# Reshaping a minibinder for chorismate lyase

The target is chorismate lyase from Streptomyces sp. NL15-2K, and the binder is a helical miniprotein of 68 residues. Every structure and binding outcome here is predicted, not measured.

Target sequence: MHSVKQSDSASRFVRLLTGFDGNVTNLLEQIVGAPIQVVDVRQHDIPLPAKSVLYDHGNRTALRRDAVLMSQTGLRLATARSHLALARLPPEVQGALRCGTQPIGRILTRHRLEVFREVVRCRLLAPTPGDADPPSHSDDDPVVERVSQVWRDERPVMEITELFTRICLGLL

Starting binder: SEARRYIESLSDEELRIFSDMFSVPYVLLFGGYSREQLIRLAESDSDEIRELMDDFIRDFREYLRENR

Here is the predicted structure of the unmutated complex.
Amino acid sequence: MHSVKQSDSASRFVRLLTGFDGNVTNLLEQIVGAPIQVVDVRQHDIPLPAKSVLYDHGNRTALRRDAVLMSQTGLRLATARSHLALARLPPEVQGALRCGTQPIGRILTRHRLEVFREVVRCRLLAPTPGDADPPSHSDDDPVVERVSQVWRDERPVMEITELFTRICLGLL
Amino acid sequence: SEARRYIESLSDEELRIFSDMFSVPYVLLFGGYSREQLIRLAESDSDEIRELMDDFIRDFREYLRENR
Repeated sequence: MHSVKQSDSASRFVRLLTGFDGNVTNLLEQIVGAPIQVVDVRQHDIPLPAKSVLYDHGNRTALRRDAVLMSQTGLRLATARSHLALARLPPEVQGALRCGTQPIGRILTRHRLEVFREVVRCRLLAPTPGDADPPSHSDDDPVVERVSQVWRDERPVMEITELFTRICLGLL
Repeated sequence: SEARRYIESLSDEELRIFSDMFSVPYVLLFGGYSREQLIRLAESDSDEIRELMDDFIRDFREYLRENR
């Protein structure tokens, strides 16, 4: 019984996130009714594989930005991994992103950057290939993956992957 | 396999950078991959996963050549 009810809840969560093309942090704050903390922010440059939507001959690296979205009570709601094609963004936005102190969505809004956002994929996660052990049923386990792209001037400027936990599903 | 031997030959720093390439969205695992996890992917029963690994190894060799 519980697994069936949780599966229905997960399906509703996936449908919600598939249809939502905005700021996930702000969405979570509205749903929870309380501030969401963005913690453990880490950034560094990475090489892009040729299959990345961000890759071209003039853009072979991206800024990788990792962050954790937590409730004010310390519950891990999601992790986010963003890849940023900084050279395709205005210099003031590049500087703000490299500073690493503010959520990406706030930086975009503050600079009134005109972008097109598209959800490319939102799905329930399956066990990782090559993992000998089955996934735990811990509340912190990621259960939903959402991938979105941010476009400017018909070129992708960001690709964002968010992994939402079982705890997060339970709050919605 | 040739992919397995390549992954075994990477230094710890090279492995970290290679693992970061798997962080892009069409990579199956969100977090960083250990050497053991990458070897398991290289020897997956899935042709699709093995071909993905071969593609990434090719791209990484190009990256290393350009950033010597």

The binder lays its second helix and the following loop across the target's strands. Binder Asp20 meets target His44, Ile46 and Arg64, while binder Met21 and Val24 cover a patch around target Pro47, Pro49 and His83. In the loop, binder Phe30 rests on target Thr79. Helix 3 reaches target Pro129 and Gly130, and helix 4 runs alongside the target from Pro47 to Lys51.

Each round makes one or more swaps in the best design so far, which we call the reference.

## Round 1: R40I and E66D

The variant with R40I and E66D is predicted to bind less tightly than the reference, which stays. Binder Arg40, in helix 3, hydrogen-bonds to the backbone of target Gly130, and binder Glu66, in helix 4, forms a salt bridge with target Arg60. Isoleucine has no side-chain donor and aspartate has less reach, so either could matter. The variant's placement is too uncertain to tell.

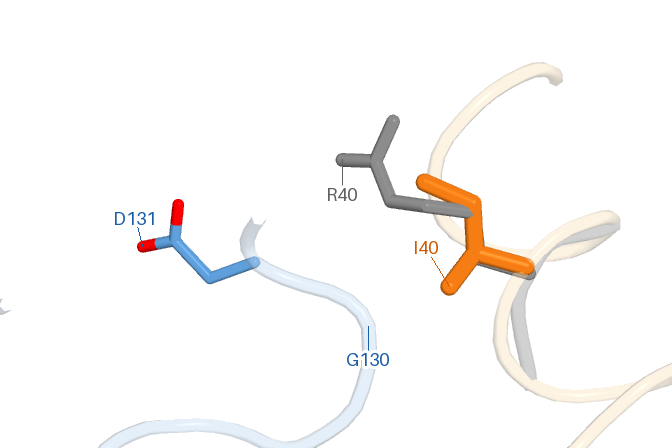
R40I near target Gly130 and Asp131, with the variant overlaid on the earlier pose; the old side chain is gray, the new one orange and target residues blue. Only one of the repeated predictions is pictured each time, with dashes for its possible hydrogen bonds; only those that persist from model to model count as bonds in the text.

## Round 2: V27P

The predicted effect of V27P on binding is neutral. Val27, in the binder's loop, has no stable contact, whereas proline settles against target Thr161. Binder Met21 also gains target Leu48, but binder Asp55 loses its salt bridge to target Lys51. Gains and losses may cancel, and the reference is unchanged.

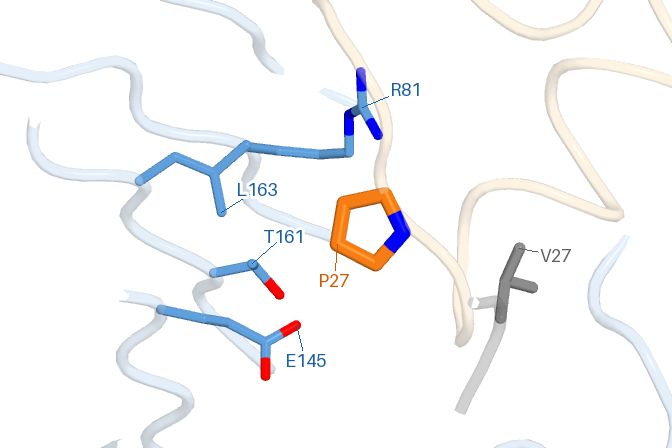
V27P with target Arg81, Glu145, Thr161 and Leu163, the old binder overlaid on the new pose.

## Round 3: G32D

With G32D, the design is expected to rank far above the reference as a binder. Gly32 has no side chain to offer from the binder's loop, but aspartate forms a salt bridge with target Arg64, on a strand. The pose shifts: binder Ser23 hydrogen-bonds to that arginine and the binder's Gly31 backbone to target Arg81, while binder Ile17 and Asp55 let go. The new charge pair plausibly anchors the loop. This becomes the reference.

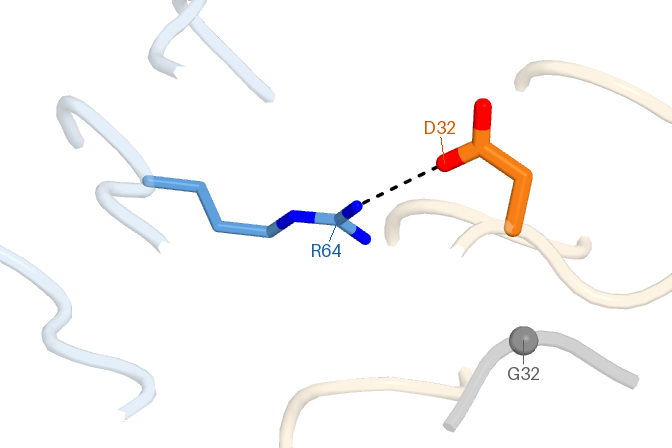
G32D beside target Arg64.

## Round 4: D32N

The binder bearing D32N is predicted to engage the target less tightly than the reference. Asparagine is about the same size as aspartate but neutral, and the salt bridge to target Arg64 becomes a hydrogen bond. The pose moves, and binder Val27 and Asp59 lose contacts. This suggests that the charge itself matters, and Asp32 stays.

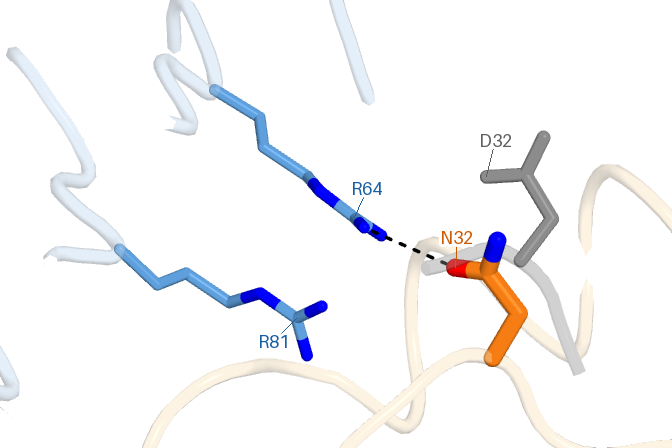
D32N with target Arg64 and Arg81.

## Round 5: D20F

When D20F is introduced, the predicted complex is far weaker. From helix 2, binder Asp20 hydrogen-bonds to target His44, lies against Ile46 and pairs with Arg64. A bulky, nonpolar ring can replace neither polar interaction, which may explain why the variant finds no reliable placement. The swap is dropped.

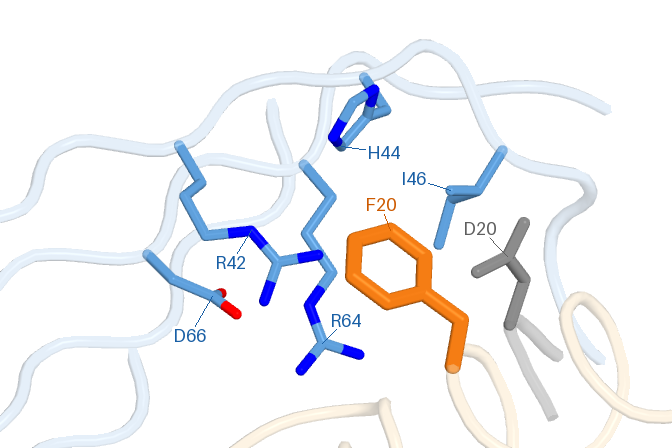
D20F among target Arg42, His44, Ile46, Arg64 and Asp66.

## Round 6: D20E

D20E alters the same position, and the binder's predicted grip loosens greatly. Glutamate keeps the charge and the contacts with target His44 and Ile46, yet misses the salt bridge to Arg64. Binder Ser23 and Gly31 also lose their hydrogen bonds to target Arg64 and Arg81. One extra methylene apparently puts the carboxylate out of position, so Asp20 remains.

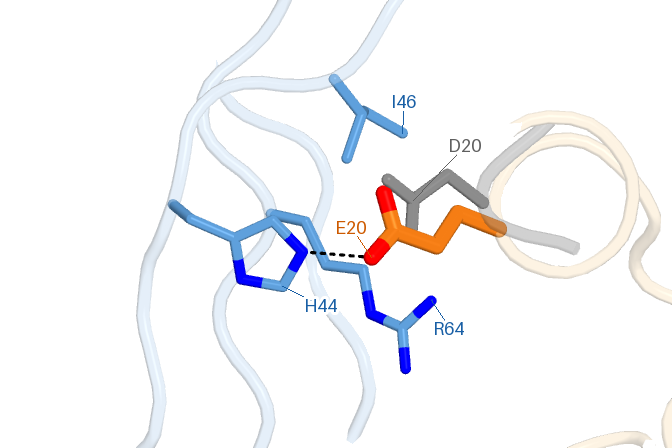
D20E with target His44, Ile46 and Arg64.

## Round 7: M21I

Taken alone, M21I is predicted to make binding much weaker than in the reference. Binder Met21 extends from helix 2 onto target Pro47 and Pro49. Isoleucine is also hydrophobic, but shorter and branched near the backbone, so it may be unable to follow that surface. With no dependable pose, that remains an inference. Methionine stays.

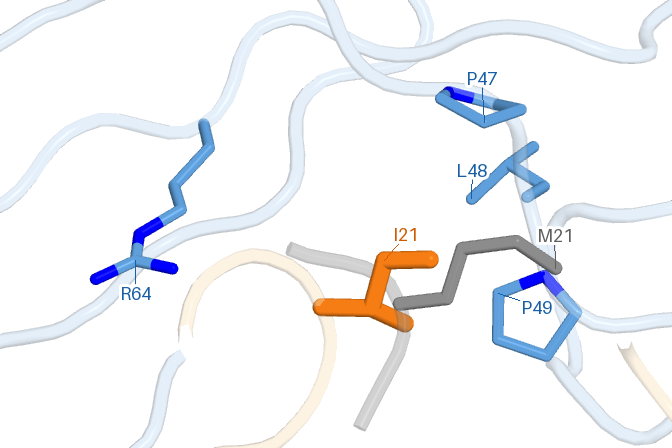
M21I near target Pro47, Leu48, Pro49 and Arg64.

## Round 8: S23W

The computed effect of S23W on binding is strongly unfavorable. Binder Ser23, in helix 2, hydrogen-bonds to target Arg64 and sits against Arg81. Tryptophan gives up both and only grazes target Arg121, Val147 and Thr161. The binder shifts, and its Val24 leaves target Pro49. The large ring seems hard to accommodate, and serine is kept.

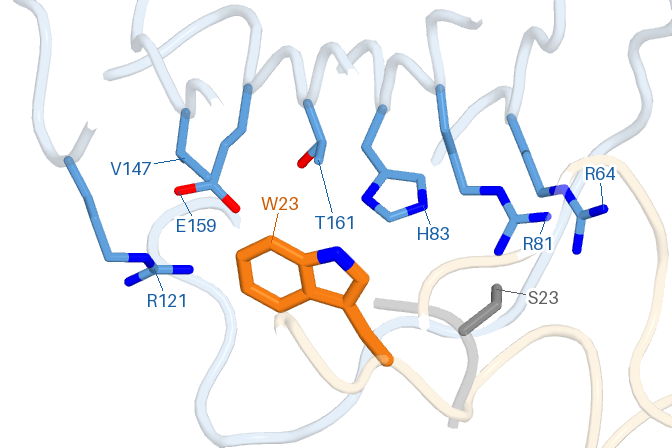
S23W among target Arg64, Arg81, His83, Arg121, Val147, Glu159 and Thr161.

## Round 9: R40E

With R40E, the design is predicted to fall far below the reference as a binder. In the current pose, binder Arg40 only brushes target Asp133. Reversing its charge could introduce repulsion, but so slight a contact hardly explains so large a drop, and the variant's position is unresolved. Arg40 stays.

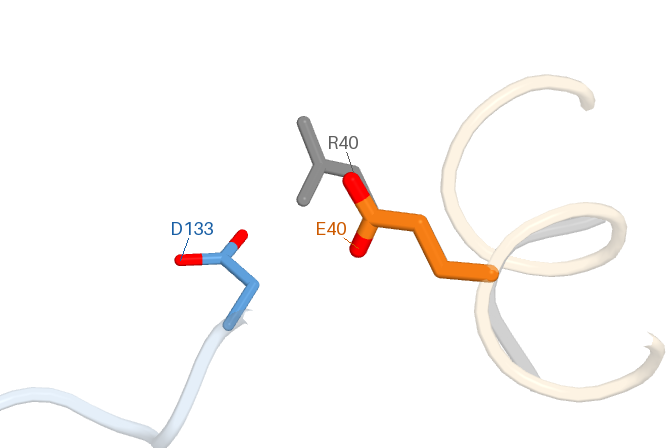
R40E near target Asp133, with the variant overlaid on the earlier pose.

## Round 10: P25M and L28S

The binder bearing P25M and L28S is expected to engage the target far more tightly than the reference. In helix 2, binder Pro25 hardly reaches target Pro49, while the longer, flexible methionine lies against both Pro49 and Lys51. In the binder's loop, Leu28 touches target Leu125, whereas serine just skims Pro142 and Leu163. Binder Val24 and Phe30 also gain target Leu48 and Val68, respectively.

Better hydrophobic coverage is a plausible explanation, but neither swap can be credited separately. Both enter the new reference.

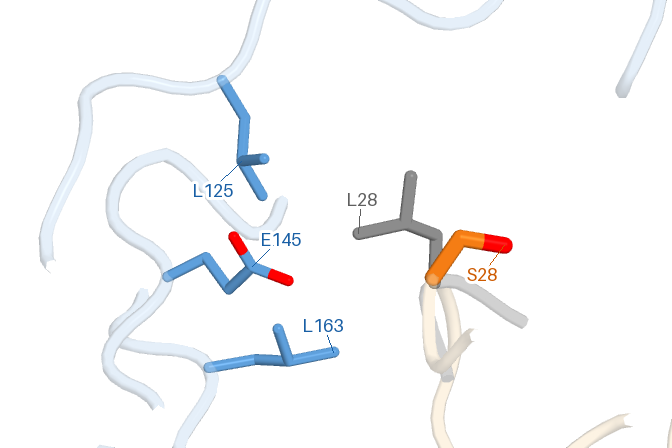
L28S with target Leu125, Glu145 and Leu163.

## Round 11: M25Y and D32G

When M25Y and D32G are introduced, the modelled complex is much weaker. Tyrosine at binder position 25 still covers target Pro49 and Lys51. Glycine at 32 removes the salt bridge to target Arg64, along with an awkward closeness to the like-charged target Asp66. Rounds 3 and 4 make the lost bridge a likely culprit, though tyrosine may contribute. Neither swap is kept.

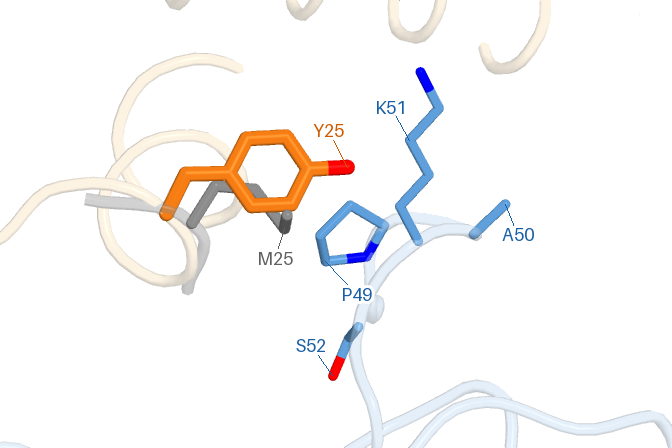
M25Y with target Pro49, Ala50, Lys51 and Ser52.

## Round 12: R50T

R50T alters helix 4, and the binder's predicted grip stays about as it was. Neither arginine nor threonine makes a lasting target contact here, which fits that indifference. A salt bridge appears between binder Glu48 and target Arg123 without evident benefit, and the reference stands.

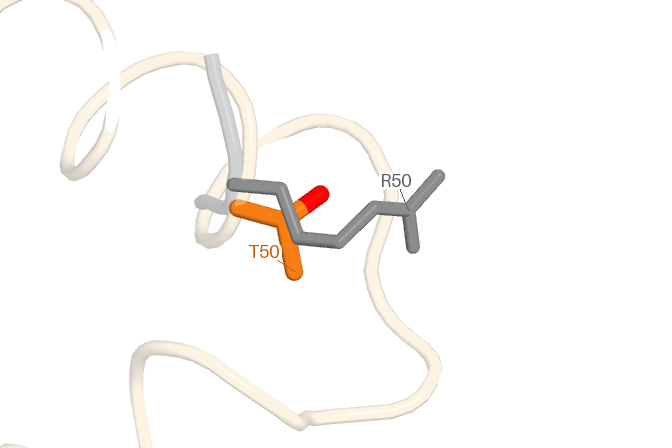
R50T, with no target residue close enough to be drawn.

## Round 13: V27P

Taken alone, the V27P variant is predicted to bind the target more tightly than the present reference. Binder Val27 now touches target Arg81, Thr161 and Leu163, and proline keeps only Thr161. Around it, though, hydrogen bonds form: binder Ser28 to target Glu145, and binder Tyr33 and the Leu29 backbone to target Arg81.

Proline restricts the backbone and may hold the loop in a shape that suits these partners. The same swap was neutral in round 2, so its value seems to depend on the intervening changes. It joins the reference.

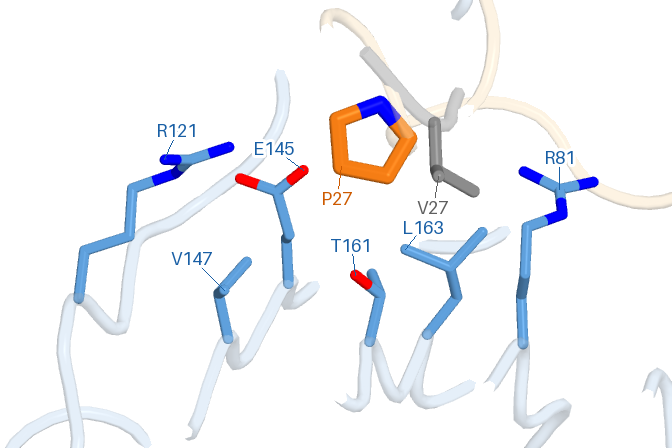
V27P with target Arg81, Arg121, Glu145, Val147, Thr161 and Leu163.

## Round 14: D20Y

For D20Y, the predicted effect on binding is very unfavorable. Tyrosine has a hydroxyl, but lacks the charge and compactness with which binder Asp20 fits among target His44, Ile46 and Arg64. No trustworthy pose emerges. Together with phenylalanine and glutamate, this suggests that both charge and length matter, and aspartate stays.

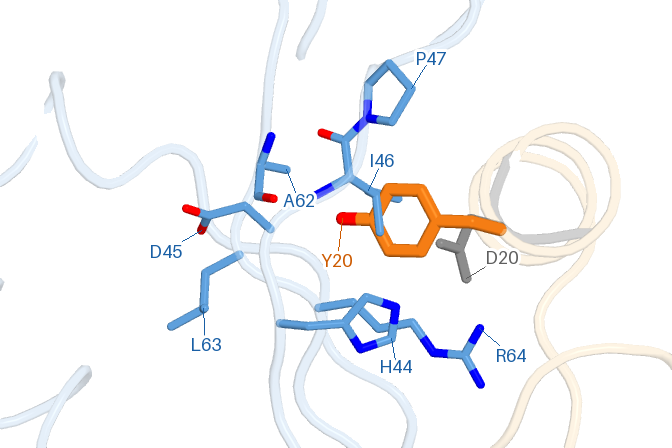
D20Y near target His44, Ile46, Pro47 and Arg64, with the variant overlaid on the earlier pose.

## Round 15: S19F and M25F

With S19F and M25F, both in helix 2, the design is expected to rank below the reference as a binder. Binder Ser19 has no regular contact, and phenylalanine there merely brushes target Arg64. Phe25 keeps methionine's contacts with target Pro49 and Lys51 and adds Ser52. However, binder Asp32 loses its salt bridge to target Arg64. That may outweigh the extra packing, though either swap could be responsible. Both are discarded.

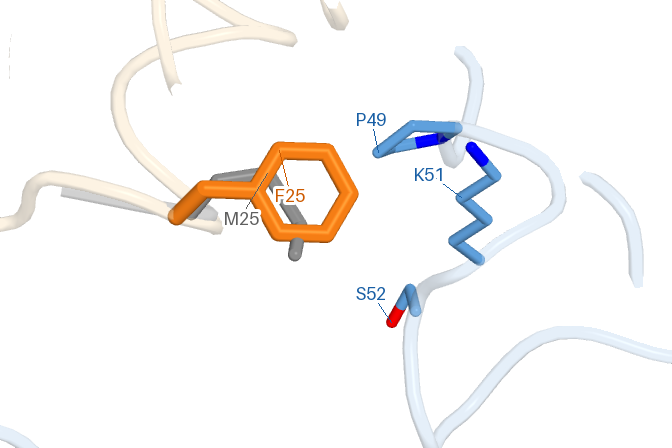
M25F with target Pro49, Lys51 and Ser52.

## Round 16: L29F

The binder bearing L29F is predicted to hold the target far less tightly than the reference. Binder Leu29 hydrogen-bonds to target Arg81 through its backbone, whereas phenylalanine makes only glancing contact. Binder Pro27, Gly31 and Tyr33 also lose contacts, despite gains elsewhere. The ring probably disturbs the loop's shape, so leucine is retained.

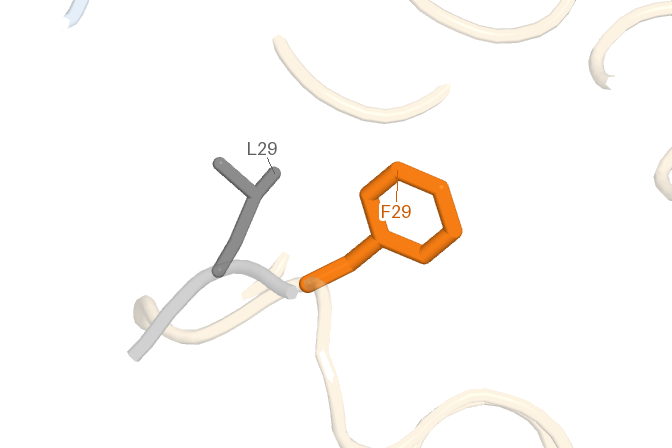
L29F, with the old binder overlaid on the new pose and no target residue close enough to be drawn.

## Round 17: S23Y

When S23Y is introduced, the predicted complex is weaker. Binder Ser23 now simply rests against target Arg81. Tyrosine spreads across target Arg64, Asp66, Arg81 and His83, hydrogen-bonding to Asp66 and Arg81. But binder Phe30 leaves target Thr79, and the binder's Gly31 backbone loses its bonds to target Arg64 and Arg81. As with tryptophan, bulk here seems to cost contacts elsewhere. Serine stays.

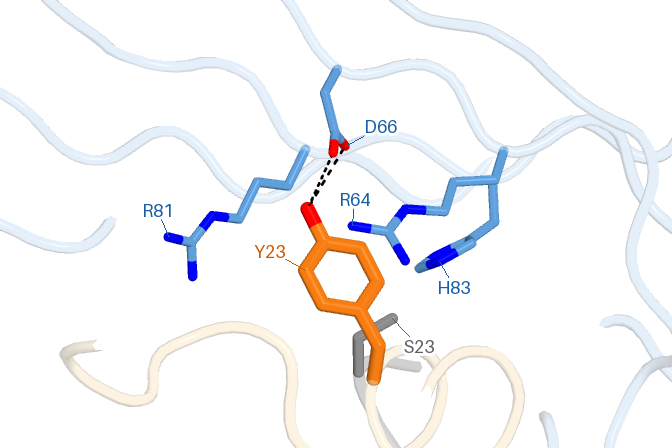
S23Y with target Arg64, Asp66, Arg81 and His83.

## What this target wants

The best design is the reference from round 13, carrying P25M, V27P, L28S and G32D. It is predicted to bind far better than the start, with a confidently modelled interface.

Final binder: SEARRYIESLSDEELRIFSDMFSVMYPSLFGDYSREQLIRLAESDSDEIRELMDDFIRDFREYLRENR

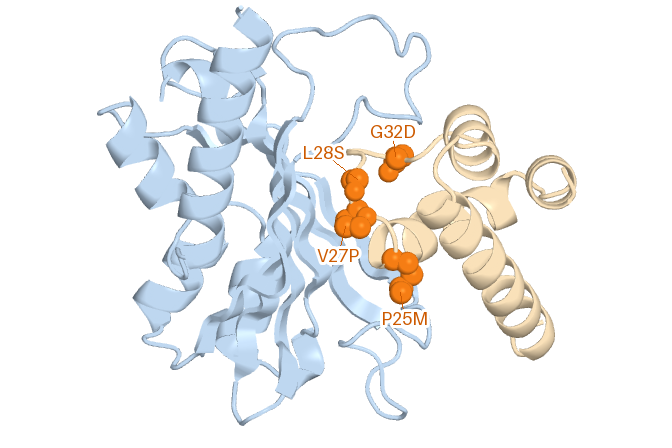
The final complex, with the target pale blue, the binder pale orange and the side chains that differ from the start as orange spheres.

The predictions favor aspartates at binder positions 20 and 32, both paired with target Arg64. Position 20 appears to need aspartate's exact length, and position 32 its charge.

They also favor hydrophobic cover from target Pro47 to Lys51, supplied by binder Met21, Val24 and Met25, with Tyr63 alongside and Asp59 pairing with the lysine. The evidence for Met25 comes only from paired swaps.

In the binder's loop, the favored arrangement has Pro27 on target Thr161, Ser28 bonded to target Arg123 and Glu145, and Phe30 against target Val68 and Thr79. Binder Tyr33 and the backbones of Leu29 and Gly31 hydrogen-bond to target Arg81.

The predictions argue against aromatic rings at binder positions 20, 23 and 29, isoleucine at 21 and glutamate at 40. Above all, they favor keeping the network around target Arg64 and Arg81 intact, even when a larger side chain offers more contacts of its own.